Scientist: The target is shikimate kinase from Mycetocola reblochoni.

Target sequence: MPRPLAVLIGPMGVGKTRLGKRVAKRLGVPFTDTDKVVVAAHGPITDIFAEHGEDWFRGVESETVLAALEGDGIVSLGGGAVLHPATRAALAGHTVVFLTSPAEAVLARIDLGKRPLLRDDPGAWERIFREREPVYRALASHTVDTSGRPMEHVVDTIVALVAPARDTTTKTATAEPAAEEAP

Starting binder: MEENLTPEERRAAKLRRLRDFMIDIQFYLDEYFDEEGEDSGGDDSDAYEEEAQKQIEKLIRLLRRAEAAMA

Modelled complex:
Amino acid sequence: MPRPLAVLIGPMGVGKTRLGKRVAKRLGVPFTDTDKVVVAAHGPITDIFAEHGEDWFRGVESETVLAALEGDGIVSLGGGAVLHPATRAALAGHTVVFLTSPAEAVLARIDLGKRPLLRDDPGAWERIFREREPVYRALASHTVDTSGRPMEHVVDTIVALVAPARDTTTKTATAEPAAEEAP
Amino acid sequence: MEENLTPEERRAAKLRRLRDFMIDIQFYLDEYFDEEGEDSGGDDSDAYEEEAQKQIEKLIRLLRRAEAAMA
């Protein structure tokens, strides 16, 4: 049964989707953004919330994560997905990469004009992160700080963590069989 | 439990939880539509940015209606 090479978790604004796409491309595997899957199945998240509320969204989000964990490739979760107990339980035994960043670095990168809720409450990102951080850390196989370096270096780091986790090499140091199955 | 909270404190806590959820959605919308615009080769990037702003404005209206209903 296939399993993801890695599941990316962490707070909003640290680049999970952009990093996940690039890691998946580098490894030649699919990338699944579970928020996109929810939107594809149920429509825009704002409409889901307006019609059904937060608890319904979190339930659908959890079902989507559980289904994605039966696939392959790289999977990214929304920042609040780990709040659901079924999602936390399902992540046991998976390779989970917690992508983190200091609040200052996130706030320096973002355009507050595009984020009026955060503009009106600039401490909210850090407050939400602090509430969730114990959950992220309890789930994490690896923690990667995304700040202070080019995205390509962060991608390299994640690839190195994920690639050695697959049993695809002949154990010749860092030398790898170039071919997947052919001699 | 919330039984130690006054009705006003309980309402404020519910609004804060809702606001935190909507902050999650705000970040998702901005990142998603930026990535979709880049993936489309740039020709549709203005349309994706406009859609993101529409959804964020809707989110703000939903929050403000919830705040007013609890006032």

Colleague: All structures and binding outcomes here are computed rather than measured.

Scientist: Which way does predicted affinity move with L to N at binder position 29 and K to S at 58?

Colleague: Downward. L29 only grazes target T46, while K58 rests against T46 and forms a salt bridge with target D47. The variant has no reliable pose, so the contacts cannot say which substitution is responsible.

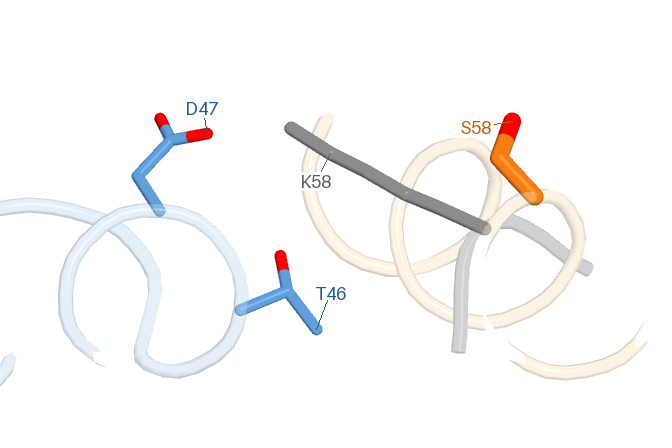
K to S at 58 near target T46 and D47, with the old side chain gray, the new one orange and target residues blue. Throughout, dashed lines are the polar contacts of just the one model drawn; only those that persist from model to model count as bonds in the text.

Scientist: True or false: K to Q at 58 alone would outperform the starting design.

Colleague: False, the predictions roughly tie. Glutamine gives up the bridge to target D47 but still lies against T46 and adds a hydrogen bond to it, which may compensate. The start remains the working design.

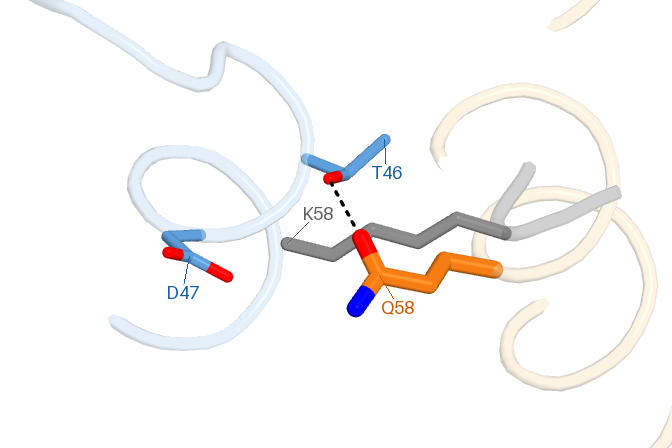
K to Q at 58, with target T46 and D47.

Scientist: Keep, cut or indifferent on R to S at 16 with Q to F at 26?

Colleague: Cut; predicted binding worsens. R16 sits against the like-charged target R127, and Q26 contacts target R115 and hydrogen-bonds to the L117 backbone. Phenylalanine cannot make that bond, but without a trustworthy pose the cause stays open.

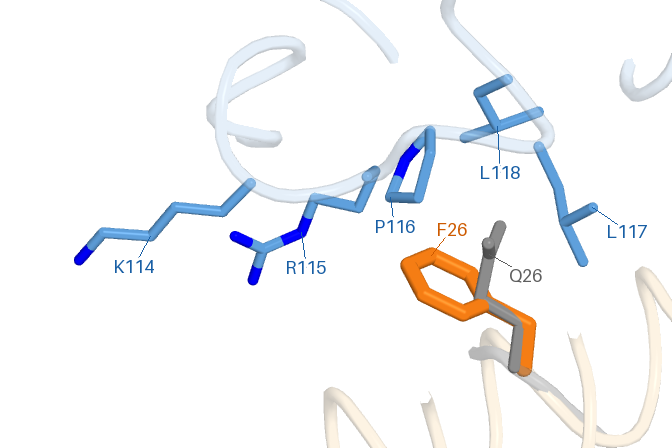
Q to F at 26, with target K114 through L118.

Scientist: Where does affinity go with Q to M at 26, D to E at 34 and L to V at 62?

Colleague: Essentially nowhere, by prediction. M26 trades the backbone hydrogen bond for packing against target L117 and L118, retaining R115. E34 just reaches target R18, while the shorter V62 keeps target F49 but loses A50. Gains and losses may cancel, and none is carried forward.

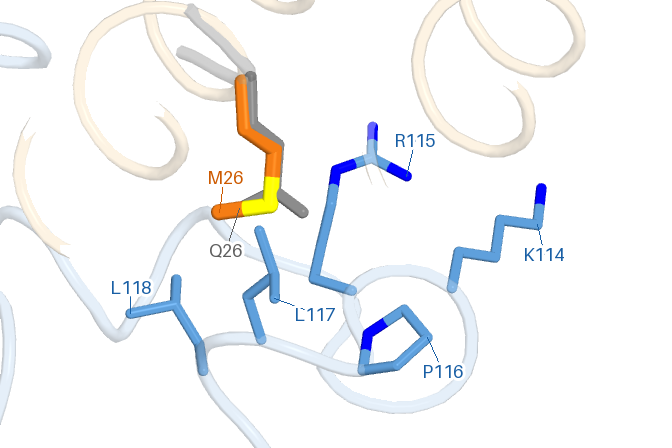
Q to M at 26, with target K114 through L118.

Scientist: Would I to V at 25, Q to M at 26 and D to E at 34 outperform the working design?

Colleague: Yes, they are predicted to, and this becomes the working design. V25 still meets target I45, M26 again nestles against the target's leucines, and the longer E34 now forms a salt bridge with target R18. Compared with the previous variant, this one both shortens residue 25 and retains L62, so no single change earns the credit.

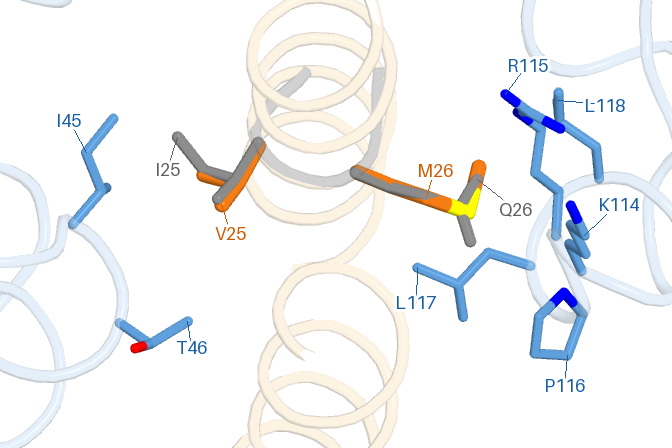
Q to M at 26 and I to V at 25, with target I45, T46 and K114 through L118.

Scientist: What's your call on D to S at 24, E to I at 35 and E to L at 38?

Colleague: Cut; modelled binding weakens. D24 pairs with target R58 and R132, E35 with K21 and K36, and E38 with R18. All those bridges vanish, leaving S24 against target M12, I35 against T17, R18 and K21, and L38 brushing R18. Stripping so much negative charge from a positive surface is the likely cost.

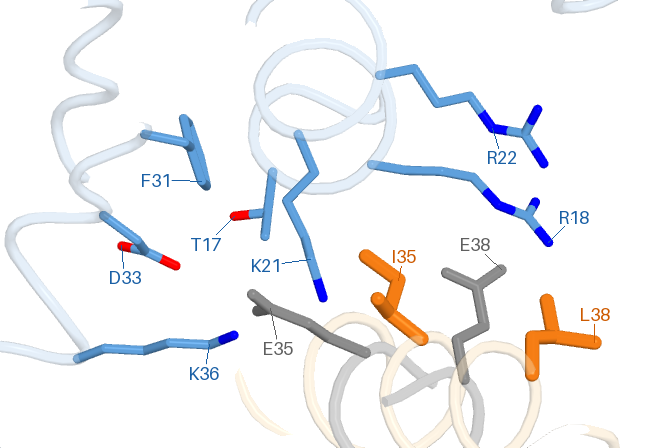
E to I at 35 and E to L at 38, with target residues including T17, R18, K21 and K36.

Scientist: Which direction with R to Q at 16 and Q to K at 55?

Colleague: Predicted affinity falls. Q16 escapes the repulsion from target R127 but loses arginine's bridge to target E131. K55 touches target T46 without glutamine's hydrogen bond. Either loss could matter, and the working design stands.

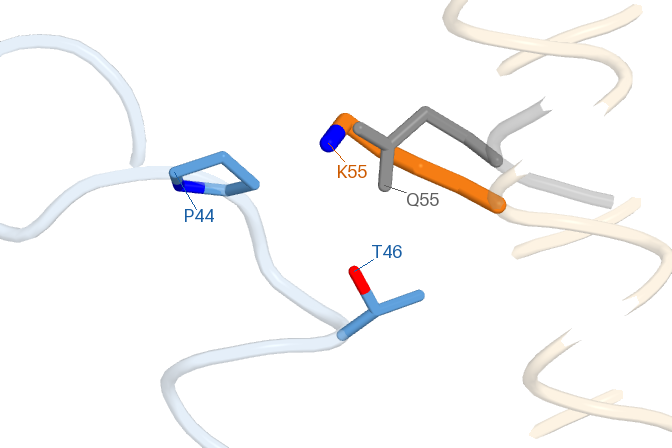
Q to K at 55, with target P44 and T46.

Scientist: True or false: R to K at 17, I to Y at 23 and E to D at 49 would come out ahead.

Colleague: False, the variant is predicted to underperform, so it is dropped. K17 shifts its bridge from target E54 to D55, and D49 keeps the one to target K114. Y23 extends beyond isoleucine's partners, target L117 and I128, to L118, D121 and A124, and hydrogen-bonds to the L117 backbone. However, binder R16 loses its contacts, so the bulky ring may disturb the fit nearby.

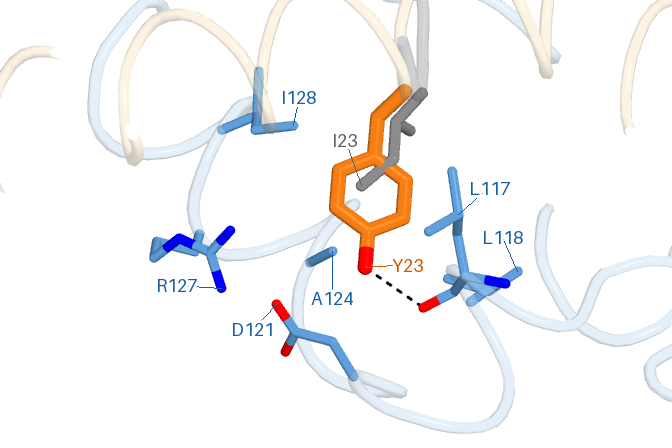
I to Y at 23, with target L117, L118, D121, A124, R127 and I128.

Scientist: Keep or cut E to W at 35, D to G at 39 and Q to M at 53?

Colleague: Cut; computed binding worsens. W35 spreads over target T17, K21, F31 and K36, and M53 leans more fully on target K114. But the bridges from E35 and D39 to the target's lysines disappear, and glycine may also loosen the helix.

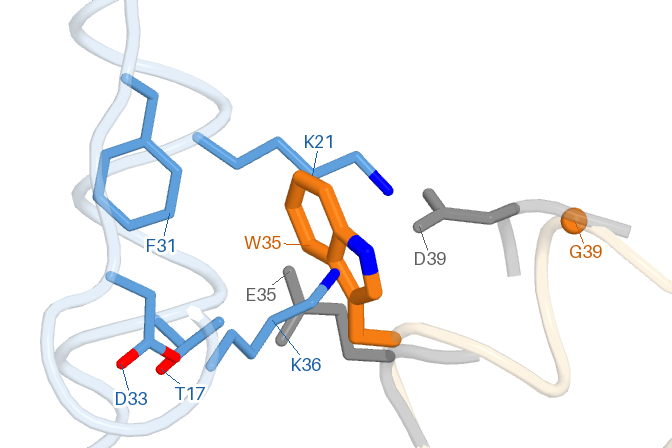
E to W at 35 and D to G at 39, with target T17, K21, F31, D33 and K36.

Scientist: How does affinity move with R to W at 19 and E to L at 35?

Colleague: It stays about level in the predictions, so neither is adopted. R19 hardly reaches target L117 and D121, whereas W19 covers both and hydrogen-bonds to D121. L35 exchanges its lysine bridges for packing on target T17 and R18. Either E35 is dispensable or the tryptophan offsets its loss.

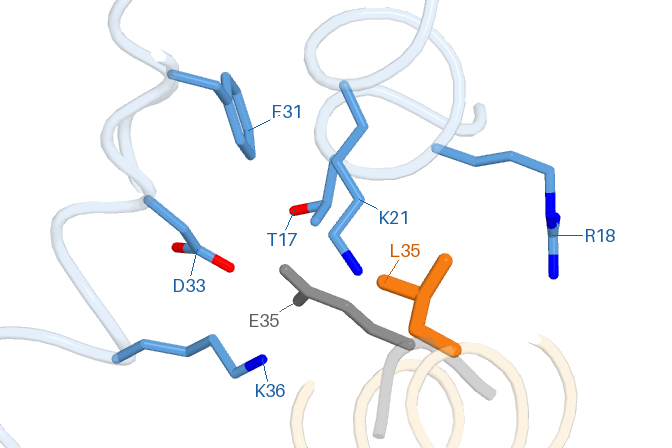
E to L at 35, with target residues including T17, R18, K21 and K36.

Scientist: Would R to S at 16, I to V at 23 and L to F at 59 beat the working design?

Colleague: No, they are expected to fall short and are left behind. S16 loses target R127 and E131, V23 keeps target I128 but misses L117, and F59 meets target T46 as leucine does. Binder R17 also lets go of target E54. The thinner interface plausibly explains the drop.

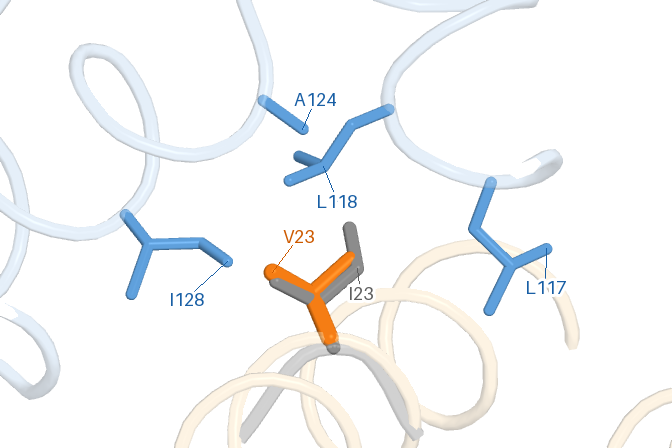
I to V at 23, with target L117, L118, A124 and I128.

Scientist: Give me a call on E to K at 36.

Colleague: Keep; predicted binding improves, making this the working design. Binder E36 forms a salt bridge with the target's K36, while the new lysine has no lasting target contact. The gain belongs to this substitution, but the contacts don't explain it.

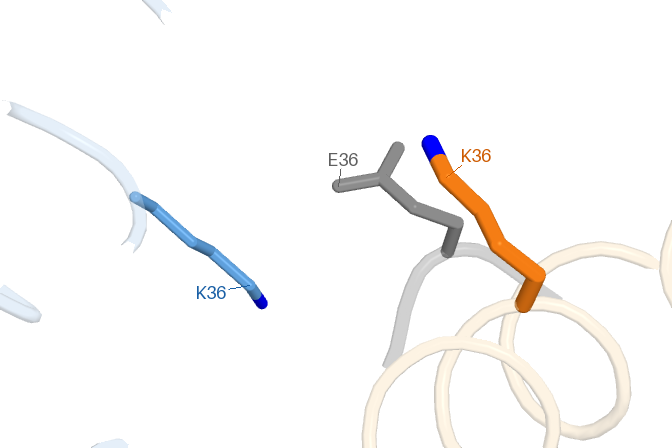
E to K at binder position 36, with the target's K36.

Scientist: Which way with S to N at 40?

Colleague: Predicted affinity stays about the same. Neither small polar residue holds a steady contact with the target, which fits the indifference. Serine stays.

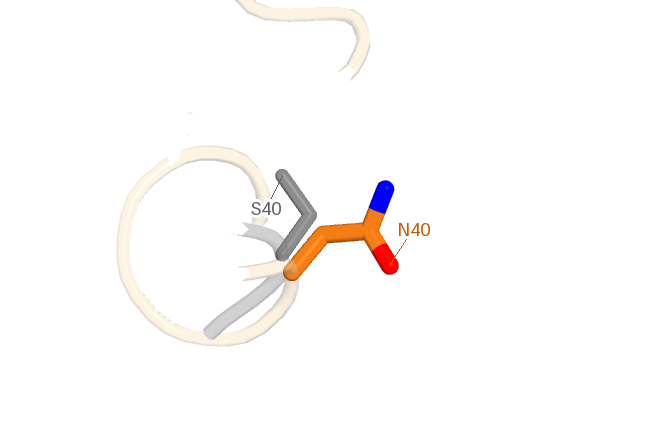
S to N at 40, with no target residue close enough to draw.

Scientist: True or false: F to L at 21 would outperform the working design.

Colleague: False, it is modelled to bind less well, so phenylalanine remains. Leucine touches the same target residues, F49, E54, F57 and R58, but binder D24 loses its bridge to R58. The larger, flat ring probably fills this aromatic site better and may help position R58.

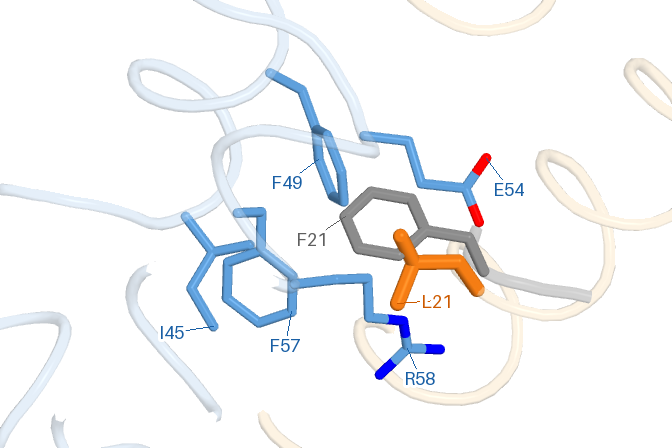
F to L at 21, with target I45, F49, E54, F57 and R58.

Scientist: Keep, cut or indifferent on R to Q at 16 with M to A at 22?

Colleague: Keep; predicted binding improves greatly. Q16 only skims target R127, shedding both the repulsion and the E131 bridge. A22 still touches target F49, and its neighbors rearrange: binder L59 moves from target T46 to F49, L29 reaches I45, and F21 exchanges R58 for G53. The small alanine may let the helices settle closer. Q16 also appears in an earlier, weaker variant, which hints at A22, but neither substitution is tested alone.

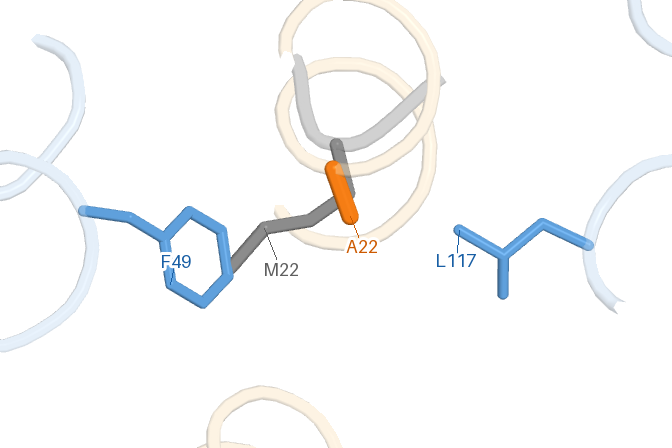
M to A at 22, with target F49 and L117.

Scientist: Which design is best overall?

Colleague: That last one, predicted to bind far better than the start, with a confidently modelled interface. It carries Q16, A22, V25, M26, E34 and K36.

Final binder: MEENLTPEERRAAKLQRLRDFAIDVMFYLDEYFEEKGEDSGGDDSDAYEEEAQKQIEKLIRLLRRAEAAMA

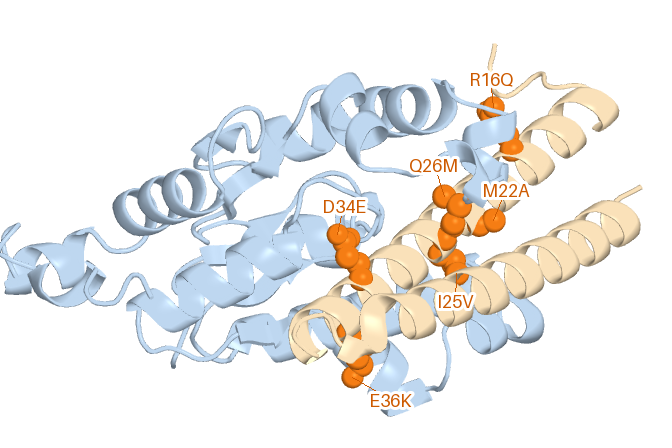
The final complex, with the target pale blue, the binder pale orange and side chains that differ from the start as orange spheres.

Scientist: So what does this target want from a binder?

Colleague: The predictions favor a closely fitted hydrophobic face. Around target I45 and F49, that means aromatic F21 and Y28, compact A22 and V25, and leucines at 18, 29, 59, 62 and 63. Around target L117 and L118, it means I23, flexible M26, aromatic F27 and I60.

Acidic binder residues suit the positive surroundings: D20 meets target R127, D24 meets R58 and R132, D30 and E49 meet R115, and E35, E38 and D39 face the patch around R18 and K21. Position 36 is an exception, preferring lysine to glutamate.

The predictions argue against shrinking F21 to leucine or removing several acids at once. More tentatively, since these come with other substitutions, avoid tyrosine or valine at 23, phenylalanine at 26 and lysine at 55.